The target is JAC1, a mitochondrial J-type co-chaperone from Saccharomycetaceae.

Target sequence: MLKYLVQRRFTSTFYELFPKTFPKKLPIWTIDQSRLRKEYRQLQAQHHPDMAQQGSEQSSTLNQAYHTLKDPLRRSQYMLKLLRNIDLTQEQTSNEVTTSDPQLLLKVLDIHDELSQMDDEAGVKLLEKQNKERIQDIEAQLGQCYNDKDYAAAVKLTVELKYWYNLAKAFKDWAPGKQLEMNH

Starting binder: QEEFTEEDEEEFQRNLQIAADYLNNAGDEDEDEGDGDEDEDERERRIALIRSIAREVRDFLERRRARR

Structure prediction before any mutation:
Amino acid sequence: MLKYLVQRRFTSTFYELFPKTFPKKLPIWTIDQSRLRKEYRQLQAQHHPDMAQQGSEQSSTLNQAYHTLKDPLRRSQYMLKLLRNIDLTQEQTSNEVTTSDPQLLLKVLDIHDELSQMDDEAGVKLLEKQNKERIQDIEAQLGQCYNDKDYAAAVKLTVELKYWYNLAKAFKDWAPGKQLEMNH
Amino acid sequence: QEEFTEEDEEEFQRNLQIAADYLNNAGDEDEDEGDGDEDEDERERRIALIRSIAREVRDFLERRRARR
């Protein structure tokens, strides 16, 4: 079904893989996560889940599409590549955005430095909570950017979101003993 | 006279690039997962370098704003 929904002059998109969730097959920021997850599971079940380790390209592509569309950062990167041919997964492209906004760079660096000095789990959890709120706020702003077709703002917010996602991973990897030498 | 030379601007841009590279690798999950026993002294030197860079970037921005 997937390969036959796309005309030869247009590339197939991940939205076309989920026709129940995206009946118009157009890139859209707002996603019904429950419907997407349900449709993804239904499509995966067609590969006989008890022995479905066919490793088929169809199953692999479906997994990639689902995980790209469900995650706001990956979805935004995908949409900007699709709509504007801007590949923010390339480090050089992302760095050009970051170096044009030194204030963002300093803000992110300050929080990384604060985390490197933390030796107390309660303090780390507070920083983590603040970071989750920041991520949620940026995701809401991205929705507005796409509604307004403000792709320049979407590019900047997507780069910022990546830095906060990386920081979120750093919070999960944090352990009290690892930071003792930094607090001298 | 707080005029900024071309060399000052080039150093500022270089510092921004170093910091951006650091932030892109802050997750440390990319490709070095098997390299977990990194030298603690090296890690401390890297963090100290980034603090110094952040300070220089901040000082440059404050001086540029004050010139206005």

All structures and binding effects here are computed rather than measured, and may be mistaken.

## Mutant 1: position 29

What happens when the binder's glutamate 29 changes to proline?

Result: Predicted affinity is essentially unchanged. Glu29, in a loop, lies against the target's Lys169, while proline finds no lasting partner, so that contact seems dispensable. The starting binder remains the template, the best design so far and the basis for the next mutant.

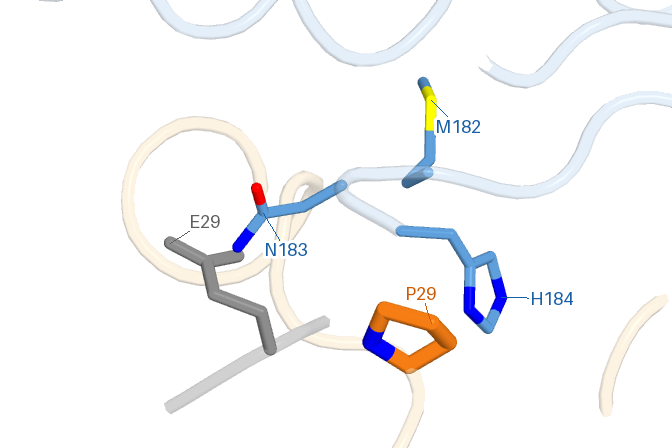
Glutamate 29 to proline near the target's Met182, Asn183 and His184, with the old binder overlaid on the new pose (old side chain gray, new orange, target blue). Each close-up shows one of several predicted models, with close polar atoms joined by dashes; the text counts only contacts that most of the models share.

## Mutant 2: positions 19, 24 and 44

How does the binder fare with alanine 19 to threonine, asparagine 24 to glutamine and glutamate 44 to methionine?

Result: It is predicted to bind worse, and the template stays. In the first helix, Thr19 only grazes the target's Leu105, where alanine packed. Gln24 gives up a hydrogen bond to the target's Glu91 but keeps one to Asn95 and reaches Ser94, Tyr163 and Asn166. Met44, in the second helix, removes a like-charge pairing with the target's Glu181. Branched threonine may suit the helix poorly, but no single cause is isolated.

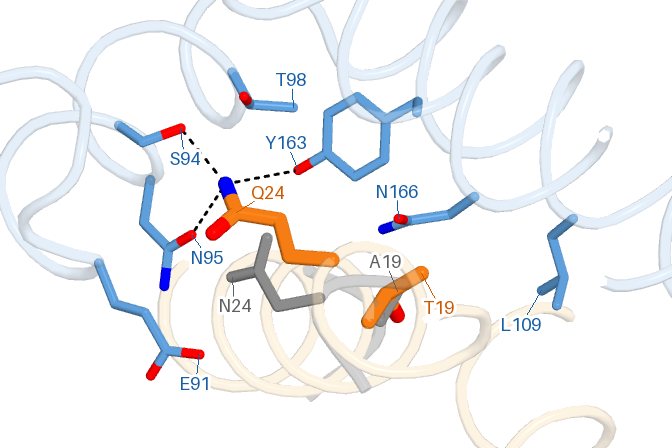
Asparagine 24 to glutamine and alanine 19 to threonine, with target residues including Glu91, Asn95 and Tyr163.

## Mutant 3: position 19

What does alanine 19 to glycine do?

Result: The mutation is predicted to boost binding, and this mutant becomes the template. Gly19 only brushes the target's Leu105 and Leu109, but the binder's Tyr22 now packs against the target's His112. Glycine usually destabilizes helices, yet here losing a methyl group may let the first helix settle more comfortably.

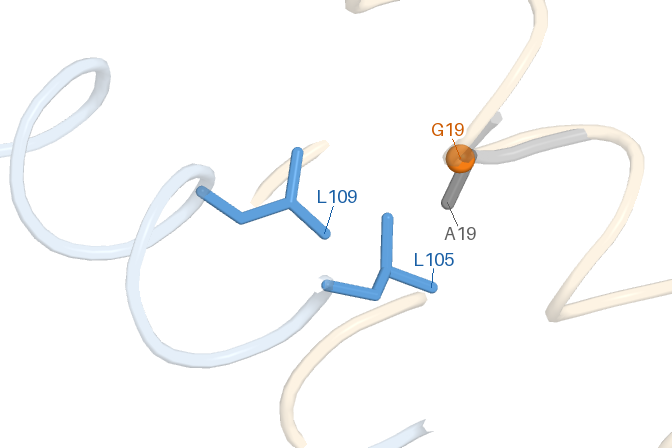
Alanine 19 to glycine beside the target's Leu105 and Leu109.

## Mutant 4: positions 27, 47 and 58

What follows from glycine 27 to serine, isoleucine 47 to phenylalanine and arginine 58 to glutamine?

Result: Predicted affinity decreases, so none is kept. The binder's backbone loses hydrogen bonds from loop position 27 to the target's Lys169 and from Leu23 to Asn166. In the second helix, Phe47 meets the target's Ser116 as isoleucine did. Neutral Gln58 still touches the target's Leu106 but cannot keep the salt bridge to Asp110. These polar losses may add up.

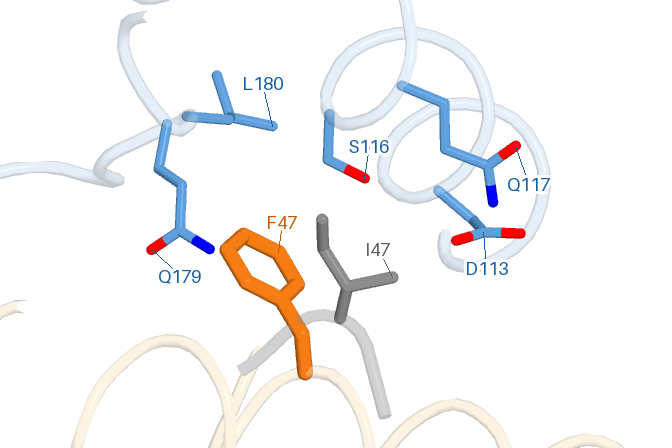
Isoleucine 47 to phenylalanine near the target's Asp113, Ser116 and Gln117.

## Mutant 5: position 3

Does glutamate 3 to proline matter?

Result: The mutant is level with the template by the score and is not adopted. Neither residue engages the target from this loop at the start of the chain.

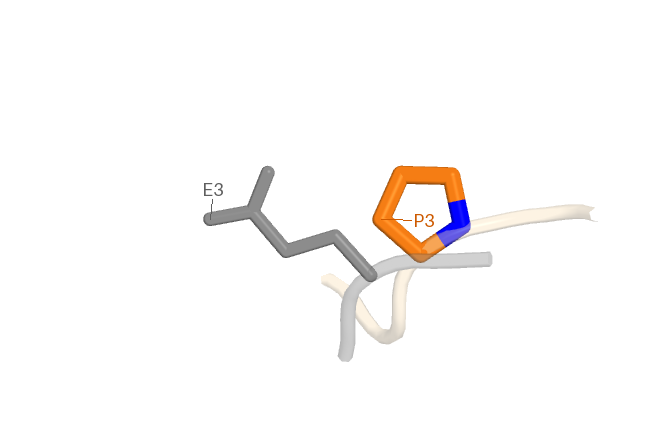
Glutamate 3 to proline, with no target residue close enough to draw.

## Mutant 6: position 36

What about glycine 36 to valine, in the second helix?

Result: Binding is expected to stay about the same, and the template stands. Neither residue holds on to the target. Elsewhere, the binder's Tyr22 leaves the target's His112 and Leu23 loses its backbone bond to Asn166, so neither contact appears essential.

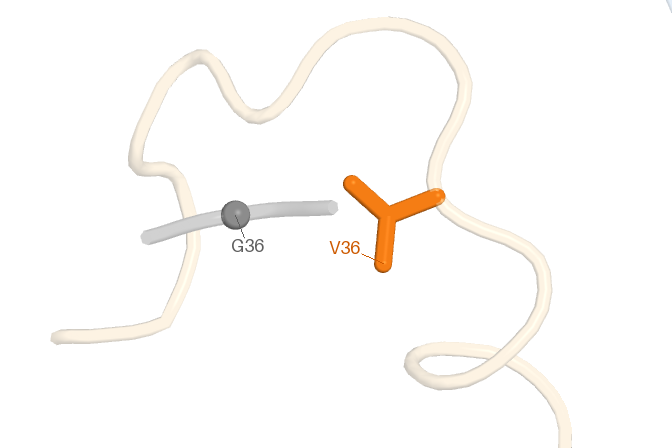
Glycine 36 to valine, old binder overlaid on the new pose, with no target residue in range.

## Mutant 7: positions 33, 54 and 58

What is the effect of glutamate 33 to glutamine, alanine 54 to isoleucine and arginine 58 to methionine?

Result: Predicted affinity holds steady, and the template is retained. Loop position 33 stays out of contact, while Ile54 packs against the target's Leu106, which alanine scarcely reached. Met58 trades Leu106 and the Asp110 salt bridge for the target's Pro102 and Gln103. The pose shifts: the binder's Ile47 and Arg51 replace Ile50 against the target's Leu109, and Arg51 pairs with Asp110, perhaps compensating for Arg58.

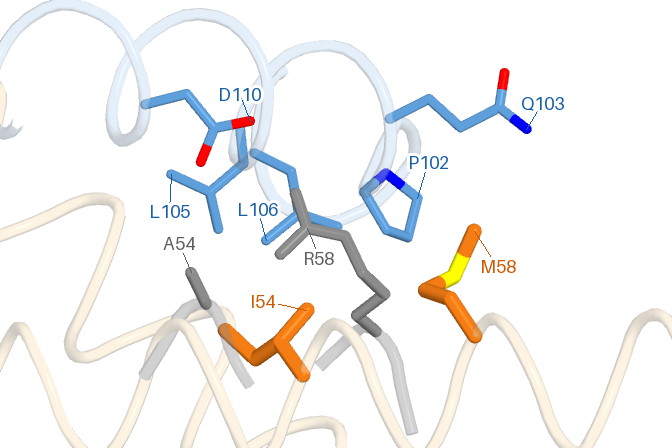
Arginine 58 to methionine and alanine 54 to isoleucine near the target's Pro102, Gln103, Leu106 and Asp110.

## Mutant 8: position 38

How does glutamate 38 to alanine turn out?

Result: No real change in binding is predicted, so glutamate stays. This second-helix residue only skims the target's Met182, and alanine apparently gives up little by losing that touch.

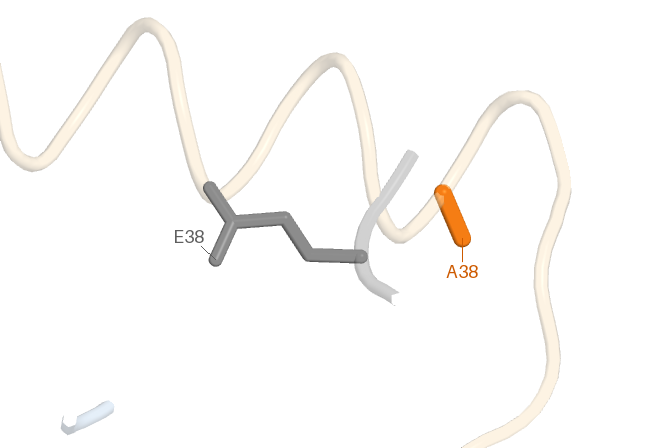
Glutamate 38 to alanine, old binder overlaid on the new pose, with no target residue nearby.

## Mutant 9: positions 4, 12 and 21

What comes of phenylalanine 4 to isoleucine, phenylalanine 12 to tyrosine and aspartate 21 to arginine?

Result: This mutant is expected to be a stronger binder and becomes the template, carrying all three mutations. Position 4 stays clear of the target, and Tyr12 touches its Pro102 more lightly than phenylalanine did. In the first helix, Asp21 hydrogen-bonded to the target's Asn95 but placed a negative charge beside Glu91. Arg21 forms a salt bridge with Glu91 instead, and the binder's Asn24 gains a hydrogen bond to the target's Lys162. Relieving the repulsion is a plausible explanation, though it is not tested alone.

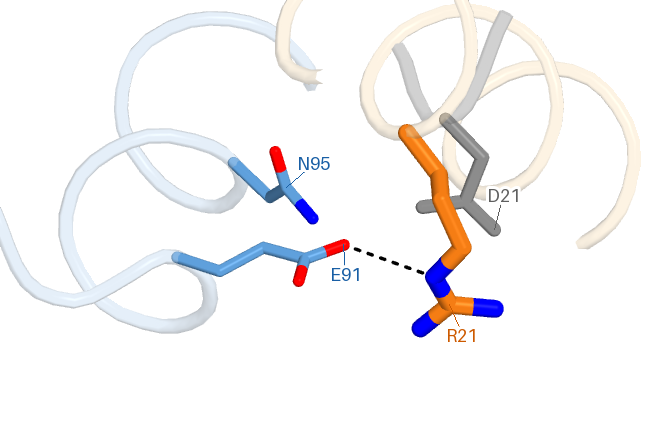
Aspartate 21 to arginine with the target's Glu91 and Asn95.

## Mutant 10: positions 24, 47 and 51

How do asparagine 24 to leucine, isoleucine 47 to phenylalanine and arginine 51 to lysine compare with the template?

Result: The combination is inferior by the score and is dropped. Leu24 packs against the target's Glu91 and Lys162, but its nonpolar side chain cannot hydrogen-bond to Lys162. Phe47 again meets the target's Ser116, and Lys51 touches Asp113 without arginine's salt bridge. The binder's Tyr22 also leaves the target's Leu109. New contacts, including a salt bridge from the binder's Asp28 to the target's Lys169, seem insufficient compensation.

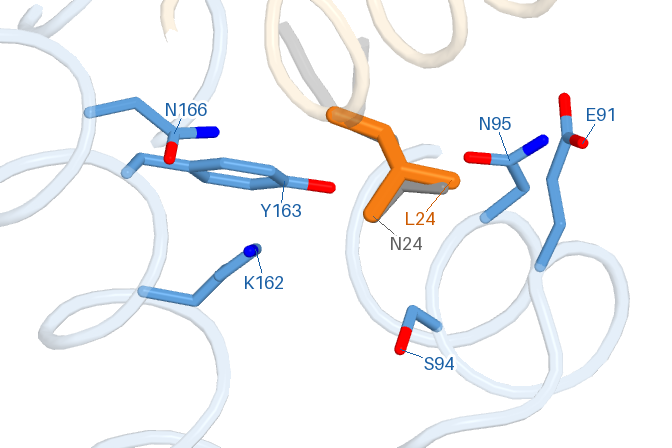
Asparagine 24 to leucine among target residues including Glu91, Lys162 and Asn166.

## Mutant 11: position 25

What happens with asparagine 25 to threonine?

Result: The mutant is predicted to bind about as well as the template, which stays. Threonine loses the first-helix hydrogen bond from Asn25 to the target's Glu91. That bond may matter little because the binder's Arg21 and Asn24 also engage Glu91.

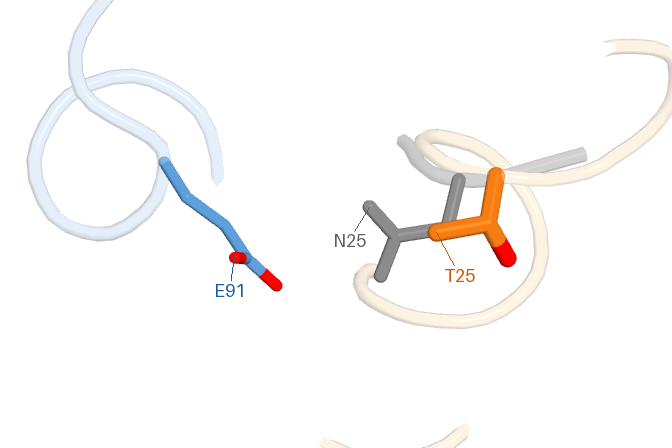
Asparagine 25 to threonine beside the target's Glu91.

## Mutant 12: positions 19, 21 and 53

What do glycine 19 to alanine, arginine 21 to threonine and isoleucine 53 to alanine do together?

Result: They are predicted to diminish binding and are not carried forward. Ala19 again packs against the target's Leu105 and the binder's Tyr22 leaves His112, reversing the changes in mutant 3. Thr21 exchanges the salt bridge with the target's Glu91 for a hydrogen bond to Asn95. In the second helix, Ala53 no longer reaches the target's Leu109, and Ile50 loses it too. Both the restored methyl group and the thinner hydrophobic cover may contribute.

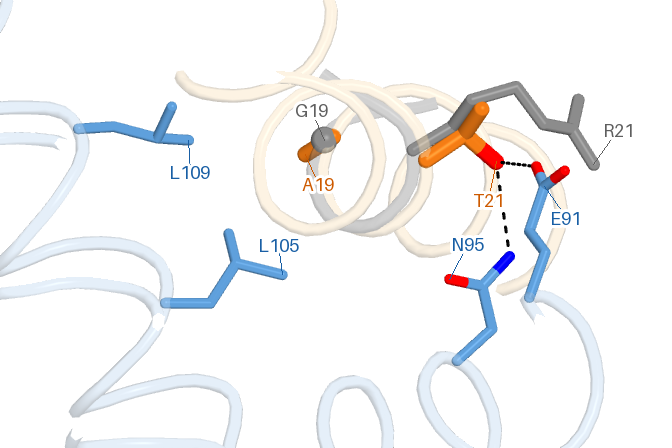
Arginine 21 to threonine and glycine 19 to alanine with the target's Glu91, Asn95, Leu105 and Leu109.

## Mutant 13: positions 22, 23 and 50

What is the outcome of tyrosine 22 to tryptophan, leucine 23 to phenylalanine and isoleucine 50 to arginine?

Result: A weaker binder is expected, so the template stands. Trp22 loses tyrosine's contacts with the target's Leu109 and His112. Phe23 keeps leucine's hold on the target's Leu105, Val108, Leu109 and Tyr163 and adds His112, but loses the backbone bond to Asn166. Arg50 meets Leu109 and His112 instead of Leu109 and Asp113. Extra bulk and a charge may fit this largely hydrophobic patch poorly.

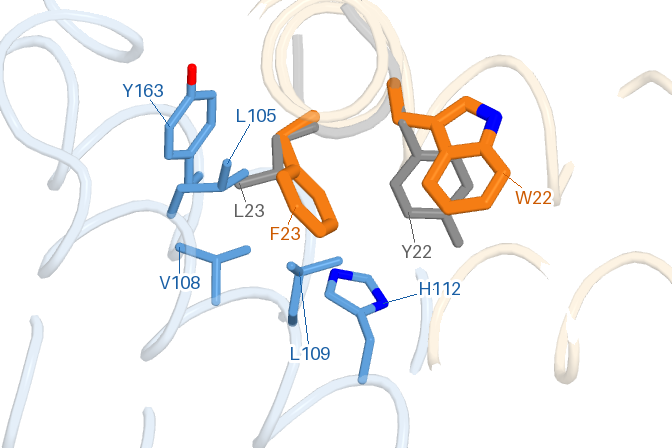
Leucine 23 to phenylalanine and tyrosine 22 to tryptophan with the target's Leu105, Val108, Leu109, His112 and Tyr163.

## Mutant 14: positions 12, 51 and 54

How does the binder respond to tyrosine 12 to lysine, arginine 51 to serine and alanine 54 to leucine?

Result: Predicted affinity decreases sharply, and the mutant is set aside. Lys12 loses a light touch on the target's Pro102. Short, neutral Ser51 hardly reaches the target's Asp113, and the salt bridge disappears. Leu54 packs against the target's Leu106 and Leu109 but also against Asp110 and Asp113, possibly shielding these acids from water without offering a partner. Size alone at position 54 is an unlikely explanation, since mutant 7 tolerates isoleucine there.

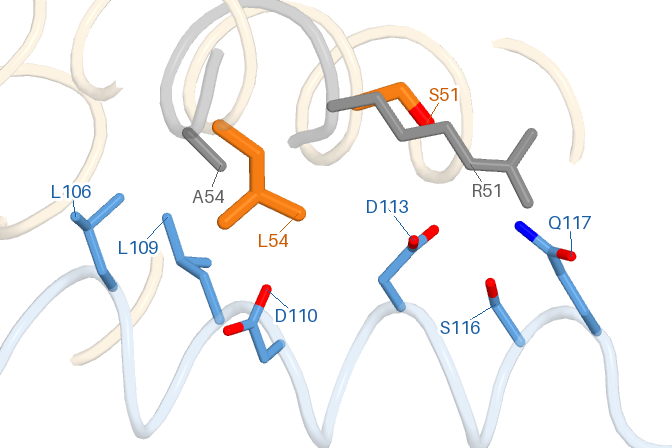
Alanine 54 to leucine and arginine 51 to serine near the target's Leu106, Leu109, Asp110 and Asp113.

## Mutant 15: position 43

What does arginine 43 to lysine change?

Result: Predicted binding hardly moves, and arginine is retained. From the second helix, Arg43 hydrogen-bonds to the target's Gln179 and the backbone of Ser116, while lysine holds neither. These bonds may be worth little, or a new one from the binder's Gly27 backbone to the target's Lys169 may offset them.

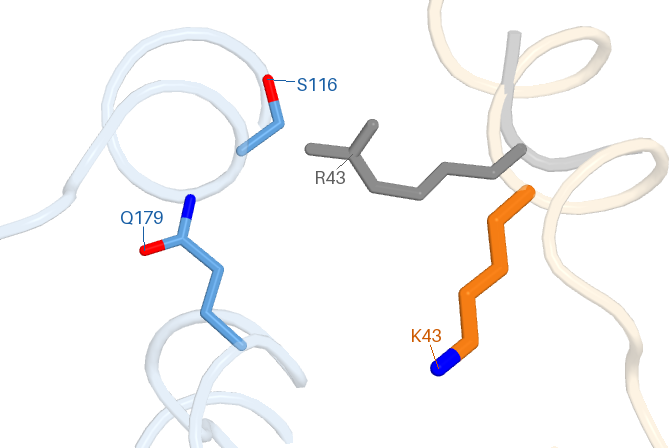
Arginine 43 to lysine with the target's Ser116 and Gln179.

## Mutant 16: positions 40, 50 and 57

What follows from glutamate 40 to leucine, isoleucine 50 to asparagine and valine 57 to tryptophan, all in the second helix?

Result: The mutant is predicted to bind far worse, and the template stays. No reliable bound arrangement emerges, so the new contacts are unknown. In the template, Glu40 has no steady partner, Ile50 rests on the target's Leu109 and Asp113, and Val57 on Leu106. Polar asparagine could spoil that packing, and tryptophan could be too large.

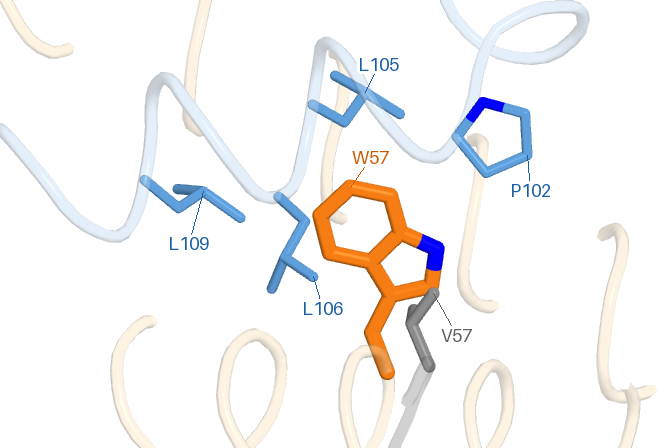
Valine 57 to tryptophan near the target's Pro102, Leu105, Leu106 and Leu109.

## Mutant 17: position 21

What happens when arginine 21 changes to phenylalanine?

Result: The two are comparable by the score, so arginine stays. Phe21 packs against the target's Glu91 without a salt bridge, and the binder's Gly27 backbone gains a bond to the target's Lys169. A positive charge therefore seems optional here, and avoiding aspartate's negative one may matter more.

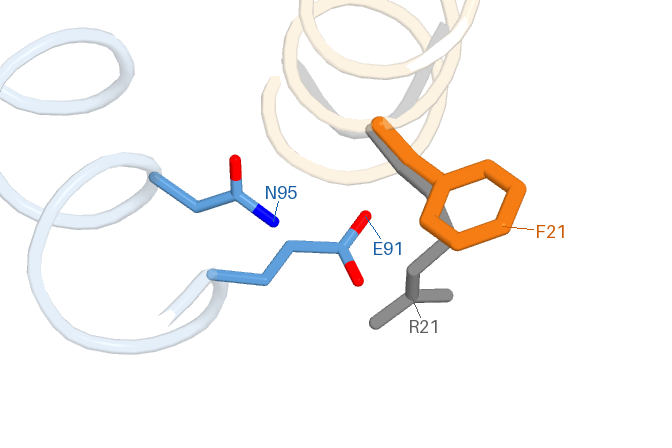
Arginine 21 to phenylalanine with the target's Glu91 and Asn95.

## What the target wants

The best design overall is mutant 9, which combines alanine 19 to glycine with phenylalanine 4 to isoleucine, phenylalanine 12 to tyrosine and aspartate 21 to arginine. It is predicted to bind better than the starting binder, with a confidently modelled interface.

Final binder: QEEITEEDEEEYQRNLQIGARYLNNAGDEDEDEGDGDEDEDERERRIALIRSIAREVRDFLERRRARR

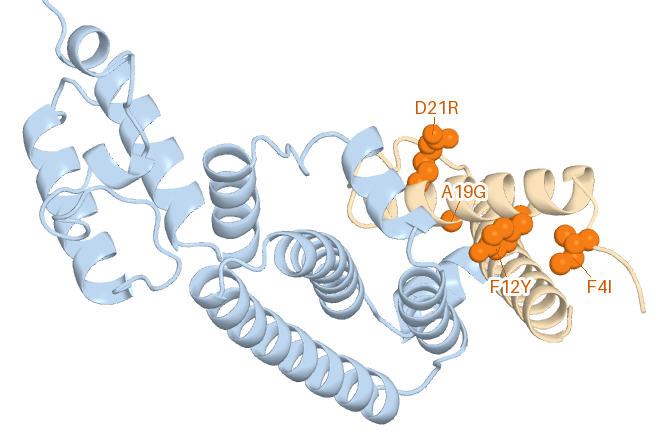
The final complex, with the target pale blue, the binder pale orange and side chains that differ from the start as orange spheres.

The predictions favor two helices covering the target's hydrophobic stripe of Pro102, Leu105, Leu106, Val108 and Leu109. The binder supplies mostly aliphatic side chains (Leu16, Leu23, Ile50, Ile53, Val57 and Leu61), along with Tyr22. Position 19 does best as glycine, the only gain traced to a single mutation.

Around that stripe, the predictions favor arginine at binder position 51 for the target's Asp113, arginine or phenylalanine at 21 beside Glu91, and asparagine at 24 for hydrogen bonding. The salt bridge from the binder's Arg58 to the target's Asp110 appears replaceable, and the substitutions tried at binder positions 3, 25, 29, 36, 38 and 43 make little difference.

The predictions argue against a negative charge beside the target's Glu91 and against losing the salt bridge to Asp113. They also disfavor polar residues at binder position 50, a shortened side chain at 53, and larger aromatics at 22, 23, 47 or 57. These warnings come from combined mutations, so each remains an inference.